The target, a MaoC family dehydratase N-terminal domain-containing protein from Sphaerotilaceae: MTTSRDVHIGHSWPPFEVLIERGPAVAFARGLDETDPVYLDESAAKAAGLRGIAVLPTFPTAISIDRVDLIHDMLQRLQIDPARILHASQRFVHHRPMCVGDRLTGTKRIANITDRKNGALTFIDTVVEYRDLEGRPVCEDHCSLVARNT

The starting minibinder, 83 residues long: GFEIVIKFSGFDIFELADALKTGDREKLKRYRKVFRKAMKLPLNIKDSKEEVEEEEYDDDELEIFDNASDDDGESSVSVYRRD

This is the structural model for those sequences.
């Protein structure tokens, strides 16, 4: 079921630059209790044959969520109270490897807005596309938030 | 490449954002189990040429959002190989 908010489907934000930094990547791994040194230590990662510290495959979430301002701007545009939002799902599409030191461009857009349960729930689907400096796709971070309207 | 699909049991994304910014391990706990599960998925990844449709919640699964729970319900994780 579509809503009056459908006019916002396709809304996109200006591109933003991302440097995959060691600090955030390691903090994410530690926060998830990862202990494999390839995710924590550059020397260990290089000794294992990697070009640098590997990032966890779910790490793009941390990059995307760091732009909390874009989430709040979206909710304001949709006239949704942030207090009513739950995190419903995440989907990652990995095209090319990500490592500490990579420089990427991110673009976020609203992919879909769907009402469920006779309007009791509104699902807001976004995607952030991360591309390298040559424009090649690296990762897609699809996020679905659900607003409780009751 | 590959694809990871995670369906949560209705967590608070703003708490996650804050936890990542401050390094608060207790606030990360709710996501830790699910994200770690995605890292430990079995090696029997589906070898399918079918594009993975975005997994939708069925009508029964929507009830988890009516009763909103930080620790209630079971989140799921699927991993698909794409080429």
């Amino acid at each position: 079921m579509t809503t009056s908010r459908d006019v916002h489907i396709g809304h996109s934000w200006p591109p933003f630059e991302v440097l995959i930094e060691r600090g955030p990547a390691v903090a994410f791994a530690r926060g998830l209790d990862e202990t494999d040194p390839v995710y924590l230590d550059e020397s260990a990662a290089k000794a294992a044959g990697l070009r640098g510290i590997a990032v966890l495959p779910t790490f793009p979430t941390a990059i995307s969520i760091d732009r909390v301002d874009l989430i709040h701007d979206m909710l304001q545009r949709l006239q949704i109270d942030p207090a009513r939002i739950l995190h419903a799902s995440q989907r990652f599409v990995h095209h090319r490897p990500m490592c500490v030191g990579d420089r990427l461009t991110g673009t976020k857009r609203i992919a879909n807005i769907t009402d469920r349960k006779n309007g009791a729930l509104t699902f807001i689907d976004t995607v952030v596309e991360y591309r390298d400096l040559e424009g090649r796709p690296v990762c897609e971070d699809h996020c679905s938030l659900v607003a409780r309207n009751t | 490449g590959f694809e990871i699909v995670i369906k949560f049991s209705g967590f608070d994304i703003f708490e996650l954002a804050d936890a990542l910014k401050t390094g608060d391990r207790e606030k990360l706990k709710r996501y830790r189990k699910v994200f770690r599960k995605a890292m430990k998925l079995p090696l029997n990844i589906k070898d399918s040429k079918e594009e993975v449709e975005e997994e939708e919640y069925d009508d029964d699964e929507l009830e988890i959002f009516d009763n909103a729970s930080d620790d209630d319900g079971e989140s799921s994780v699927s991993v698909y190989r794409r080429d």

The binder's first strand pairs with the target strand from His87 to His94. Its two helices cover a largely nonpolar surface that includes target Phe28, Leu32 and Ile65, with Asp33 at the rim. Every structure and binding effect here is computed, not measured in a laboratory. Mutations are always in the binder, and each mutant is made from and compared with the incumbent, the best design so far.

Would Tyr57Ile/Phe65Tyr strengthen the binder's grip?

Prediction: No, it weakens it. Both original loop rings lie against target Ala88 and Phe123, and Tyr57 hydrogen-bonds to the Ala88 backbone. Isoleucine cannot make that side-chain bond, but the mutant has no reliable placement, so the cause is uncertain.

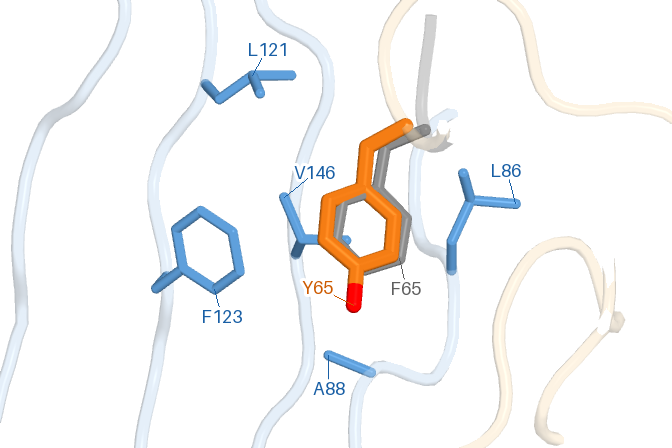
Phe65Tyr near target Ala88, Leu121 and Phe123, with the old side chain gray, the new orange and target residues blue. These views use one predicted model apiece and draw its polar contacts as dashes; the text goes by what most predictions agree on, which may be fewer bonds.

Is Phe11Leu/Tyr57Phe affinity-enhancing, affinity-reducing or affinity-neutral?

Prediction: Affinity-reducing. Phe11 binds target His87 through its backbone, as leucine also could, while Tyr57Phe removes a hydroxyl. The modelled complex is too uncertain to implicate either.

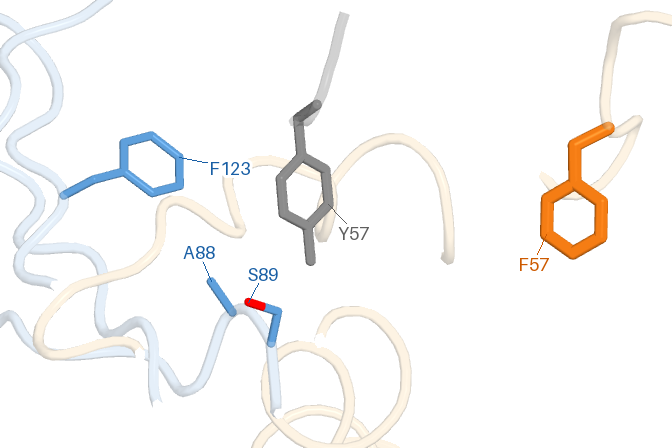
Tyr57Phe, overlaid on the earlier pose, near target Ala88, Ser89 and Phe123.

How would Tyr31Lys/Arg36Leu change engagement with the target?

Prediction: It weakens engagement greatly. In the second helix, Tyr31 rests on and hydrogen-bonds to target His87, and Arg36 bonds to the backbone of target Leu32 and Asp33. Losing these anchors is a plausible cause, though no dependable pose confirms it.

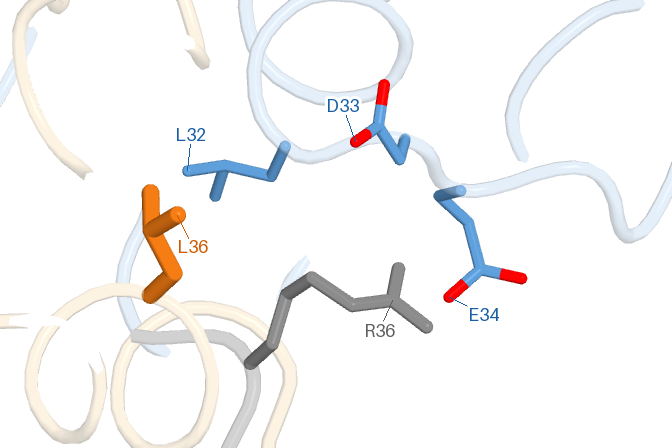
Arg36Leu, overlaid on the earlier pose, near target Leu32, Asp33 and Glu34.

Would Lys7Ser/Ile13Phe tighten the grip?

Prediction: No, it loosens it sharply. Lys7 only grazes the target, whereas Ile13, in the first helix, nestles among target Ile65, His87 and Leu145. A ring may crowd that space, but the mutant's position is unresolved.

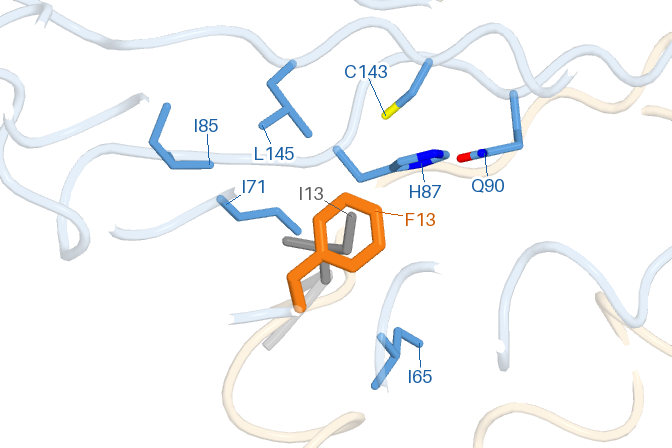
Ile13Phe among target Ile65, His87 and Leu145.

Does Ile6Thr/Glu54Arg enhance affinity, reduce it or leave it alone?

Prediction: It reduces affinity. Thr6 keeps the strand's backbone bond to target Gln90 and adds another hydrogen bond. Loop residue Glu54 brushes target Arg91, while Arg54 finds no lasting partner. Burying a polar group or removing a helpful negative charge could be responsible.

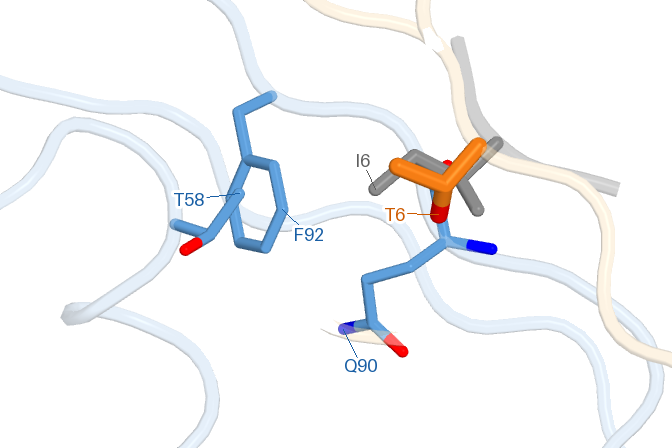
Ile6Thr near target Thr58, Gln90 and Phe92.

What would Phe8Leu/Phe35His do to engagement?

Prediction: It weakens engagement. Leu8 keeps its backbone bond but packs only on target His87, where Phe8 reaches through to Gln90. His35 hydrogen-bonds to target Thr58 but gives up Phe28 and Thr61. The new bond probably cannot repay the lost aromatic packing.

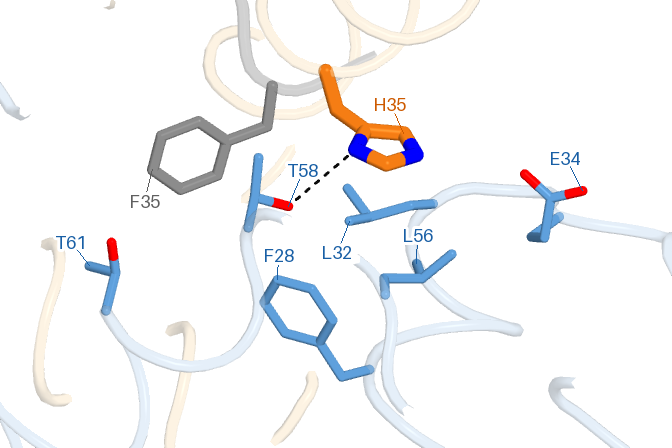
Phe35His near target Phe28, Leu32, Thr58 and Thr61.

Would Phe11His/Met39Trp improve the grip?

Prediction: No, binding stays roughly where it is. His11 adds a hydrogen bond and packing with target His87. Trp39, in the second helix, trades target Pro57 and Thr58 for Glu34 and Tyr39. Gains and losses may cancel.

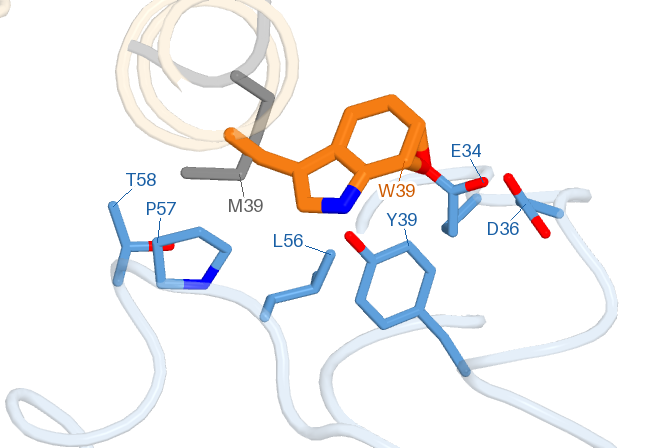
Met39Trp near target Glu34, Tyr39, Leu56, Pro57 and Thr58.

Is Leu43Lys enhancing, reducing or neutral for affinity?

Prediction: Affinity-enhancing, and this mutant becomes the incumbent. Neither side chain at this second-helix position touches the target consistently, so direct contacts do not explain the gain. Elsewhere, binder Ala17 reaches target Val68, and Arg36 replaces Arg25 in a salt bridge to target Asp33.

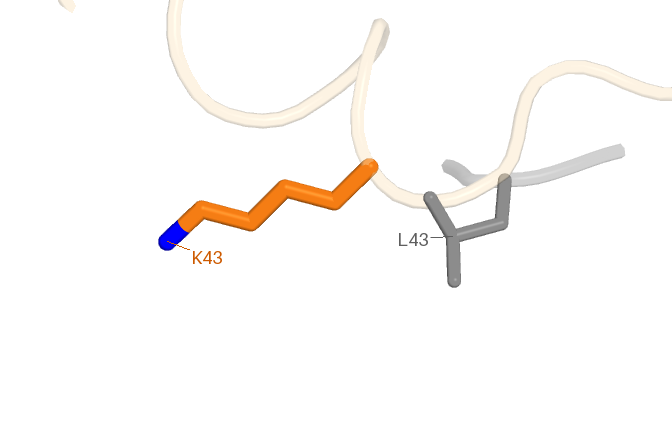
Leu43Lys, with the old binder overlaid on the new pose and no target residue close enough to draw.

How would Phe2Tyr/Met39Asn alter engagement?

Prediction: It strengthens engagement, and both mutations carry forward. Tyr2 preserves the strand's contacts with target Pro57 and His94. Met39, here lying on target Leu32, Glu34 and Leu56, gives way to an amide that sits against Leu56, Pro57 and Thr58 and hydrogen-bonds to the Thr58 backbone and side chain. That fit is a likely contributor, though neither mutation is tested alone.

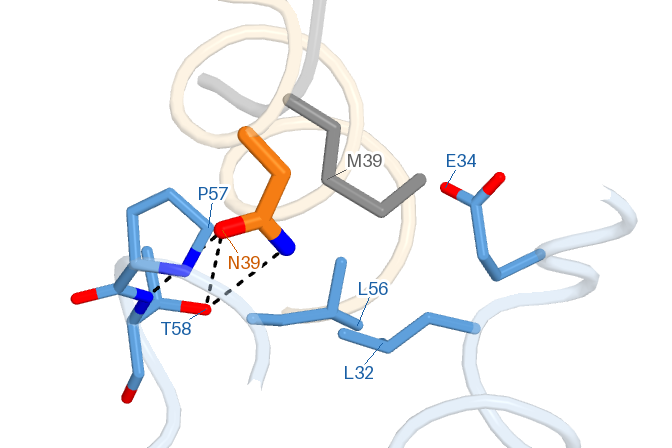
Met39Asn near target Leu56, Pro57 and Thr58.

Would Glu3Lys/Arg32Glu strengthen the hold?

Prediction: No, it weakens it greatly. Glu3 forms a salt bridge with target Arg91, and Arg32 with target Asp33. The reversals break both and put Glu32 beside a like charge, suggesting that charge matching matters.

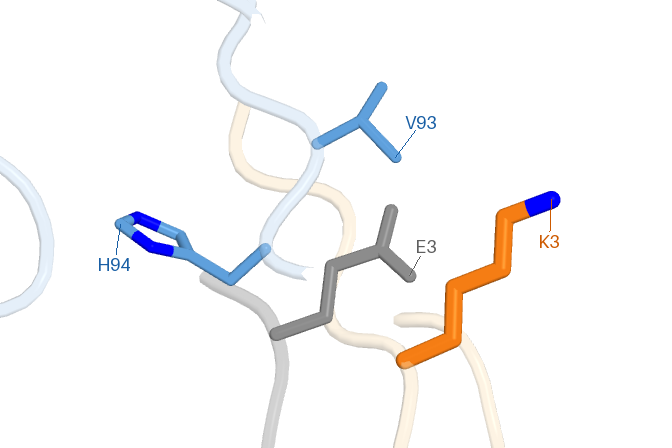
Glu3Lys near target Val93 and His94.

Is Phe11Leu/Arg25Lys affinity-enhancing, reducing or neutral?

Prediction: Affinity-neutral. Leu11 retains the backbone bond to target His87. Lys25, in the second helix, exchanges the salt bridge with target Asp33 for contact with Gly31, so that bridge appears dispensable.

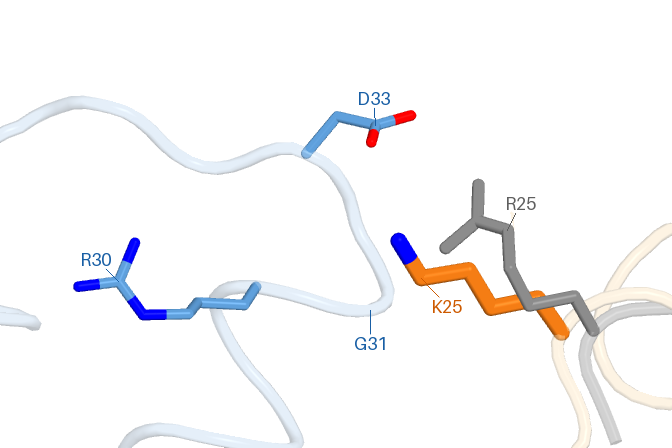
Arg25Lys near target Arg30, Gly31 and Asp33.

How would Phe11Leu alone affect engagement?

Prediction: It leaves engagement about the same. The bond to target His87 uses the backbone and survives, so the ring seems unnecessary.

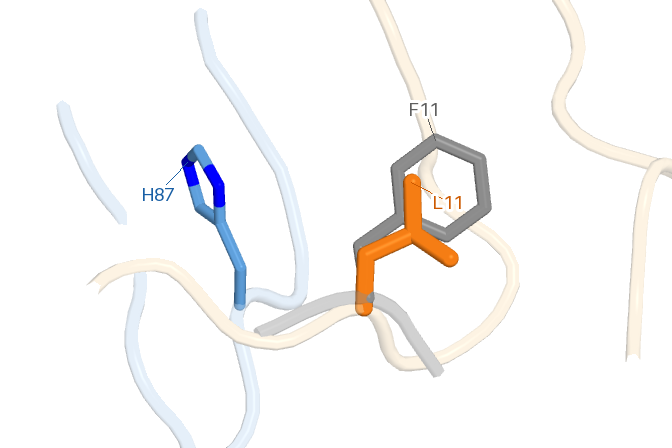
Phe11Leu beside target His87.

Would Glu55Asn firm up the grip?

Prediction: No, binding hardly moves. This loop residue loses its salt bridge to target Arg91 and merely skims Ser144. Salt bridges from flexible loops often contribute little, which may apply here.

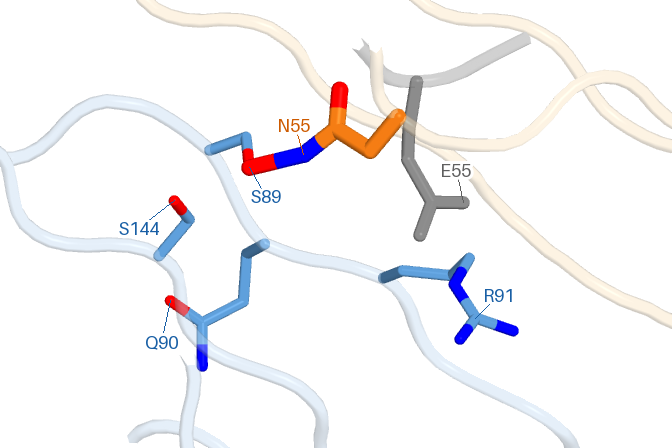
Glu55Asn near target Arg91 and Ser144.

Does Glu3Trp/Lys7Trp raise affinity, lower it or neither?

Prediction: It lowers affinity. Trp3 still lies on target Arg91 and Val93 but cannot form the salt bridge, and Trp7 scarcely meets the target. Binder Tyr31 also loses its hydrogen bond to target His87. Bulk seems a poor substitute for these polar contacts.

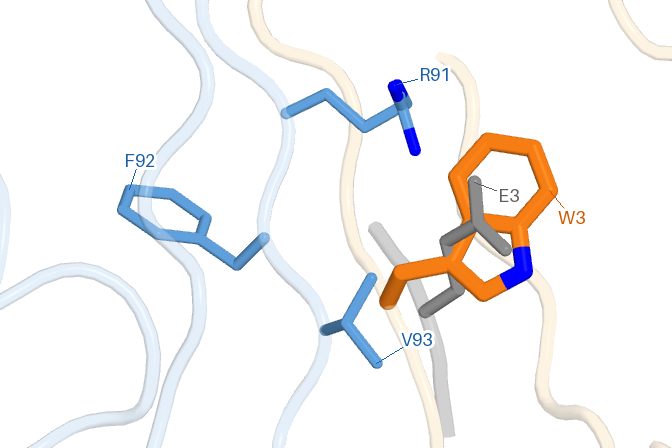
Glu3Trp near target Arg91, Phe92 and Val93.

How would Phe14Tyr change engagement?

Prediction: It weakens engagement. Phe14, in the first helix, fills a pocket of target Val68, Ile71, His72, Leu75, Pro82 and Ile85. Tyrosine keeps only Ile71 and Pro82, probably because its hydroxyl fits poorly in this mostly greasy space.

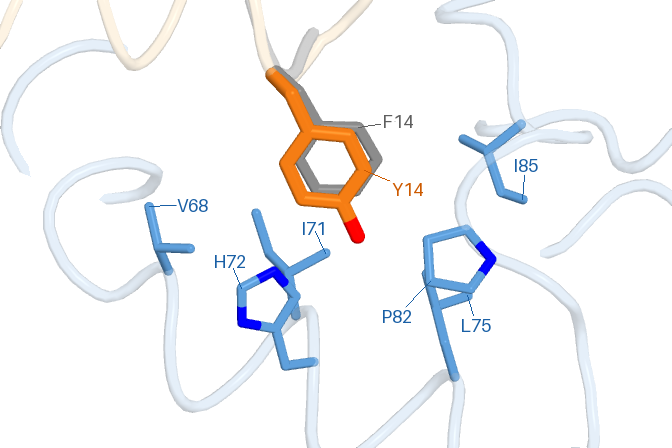
Phe14Tyr among target Val68, Ile71, His72, Leu75, Pro82 and Ile85.

Would Leu28Ala/Tyr57Phe strengthen the grip?

Prediction: No, binding is roughly unchanged. Ala28, in the second helix, no longer reaches target Gly31 and Leu32. Phe57 loses the hydrogen bond to target Ala88 but stays against it and Phe123. Neither lost interaction looks essential in this incumbent, leaving the earlier Phe11Leu/Tyr57Phe result unexplained.

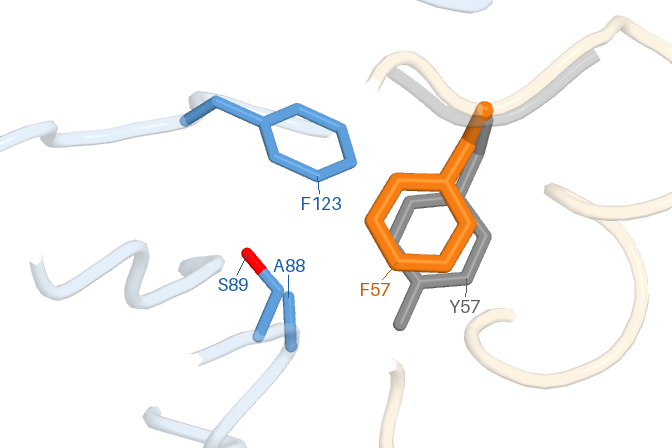
Tyr57Phe near target Ala88, Ser89 and Phe123.

Is Phe14Tyr/Leu20Asp enhancing, reducing or neutral?

Prediction: Affinity-reducing. Tyr14 again contacts only part of its pocket, and Asp20 abandons the leucine's packing on target Phe28 and Ala62. A carboxylate is ill suited to that surface, but Phe14Tyr alone could account for the decline.

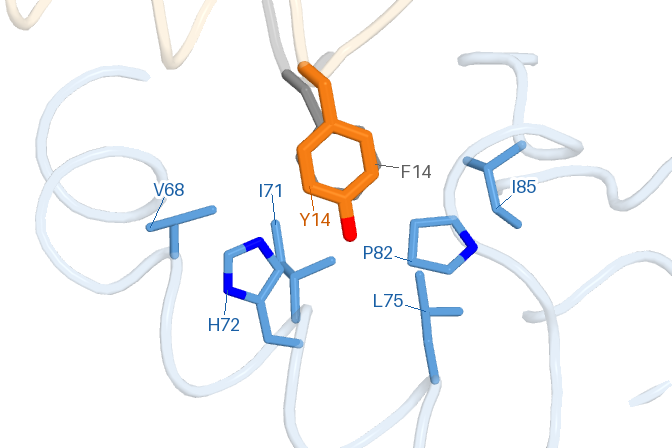
Phe14Tyr near target His72, Leu75 and Pro82.

What would Arg25Lys/Pro42Ala do to engagement?

Prediction: It strengthens engagement, and both mutations are kept. Lys25 lets go of target Asp33, which binder Arg36 now bridges. Ala42 touches target Pro57, where the proline has no stable contact. Alanine may also steady the second helix. Since Arg25Lys is neutral alongside Phe11Leu, Pro42Ala is the likelier source, though it is never isolated.

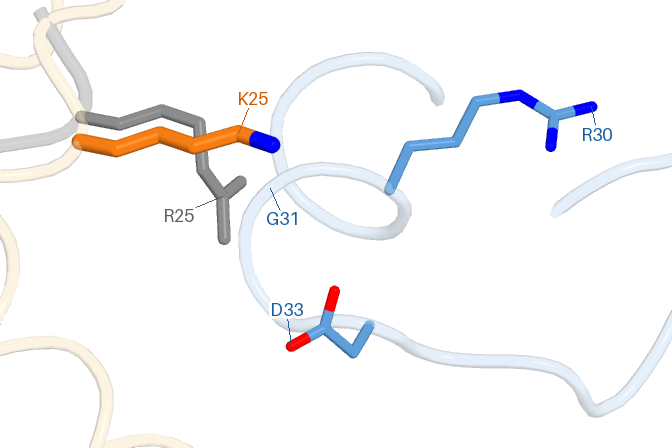
Arg25Lys near target Arg30, Gly31 and Asp33.

This mutant is the best overall. It carries Phe2Tyr/Arg25Lys/Met39Asn/Pro42Ala/Leu43Lys and is predicted to bind far better than the start, with a confidently modelled interface in which Lys43 now forms a salt bridge with target Asp36.

The final sequence: GYEIVIKFSGFDIFELADALKTGDKEKLKRYRKVFRKANKLAKNIKDSKEEVEEEEYDDDELEIFDNASDDDGESSVSVYRRD

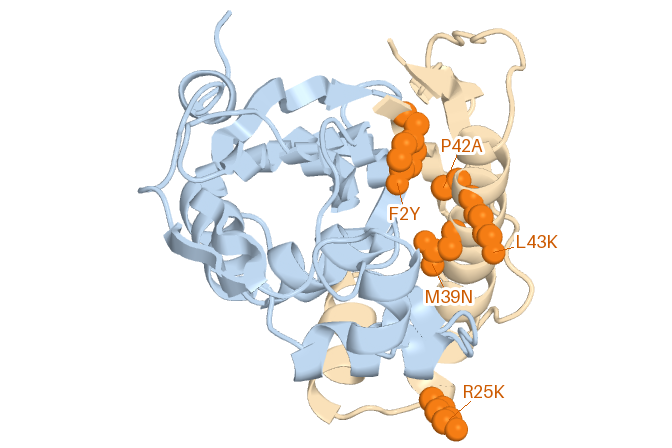
The final complex, with the target pale blue, the binder pale orange and the changed side chains as orange spheres.

The predictions favor a binder whose strand pairs with target Ala88 to His94 and whose helices cover the neighbouring nonpolar surface. Phe8, Ile13, Phe14, Leu20 and Phe35 supply the hydrophobic packing, with the clearest evidence for plain phenylalanine at 14. Around them, the predictions favor an acid at 3 facing target Arg91, arginines at 32 and 36 facing target Asp33, and Tyr31 against target His87. Toward the end of the second helix, they favor a small amide at 39 for target Thr58, alanine at 42 and lysine at 43.

Binder positions 11, 25, 28 and 55 appear tolerant. The changes to avoid, judging mostly from paired mutations, are reversing the matched charges, enlarging Ile13, shrinking Phe8 and putting polar groups into the hydrophobic core of the interface.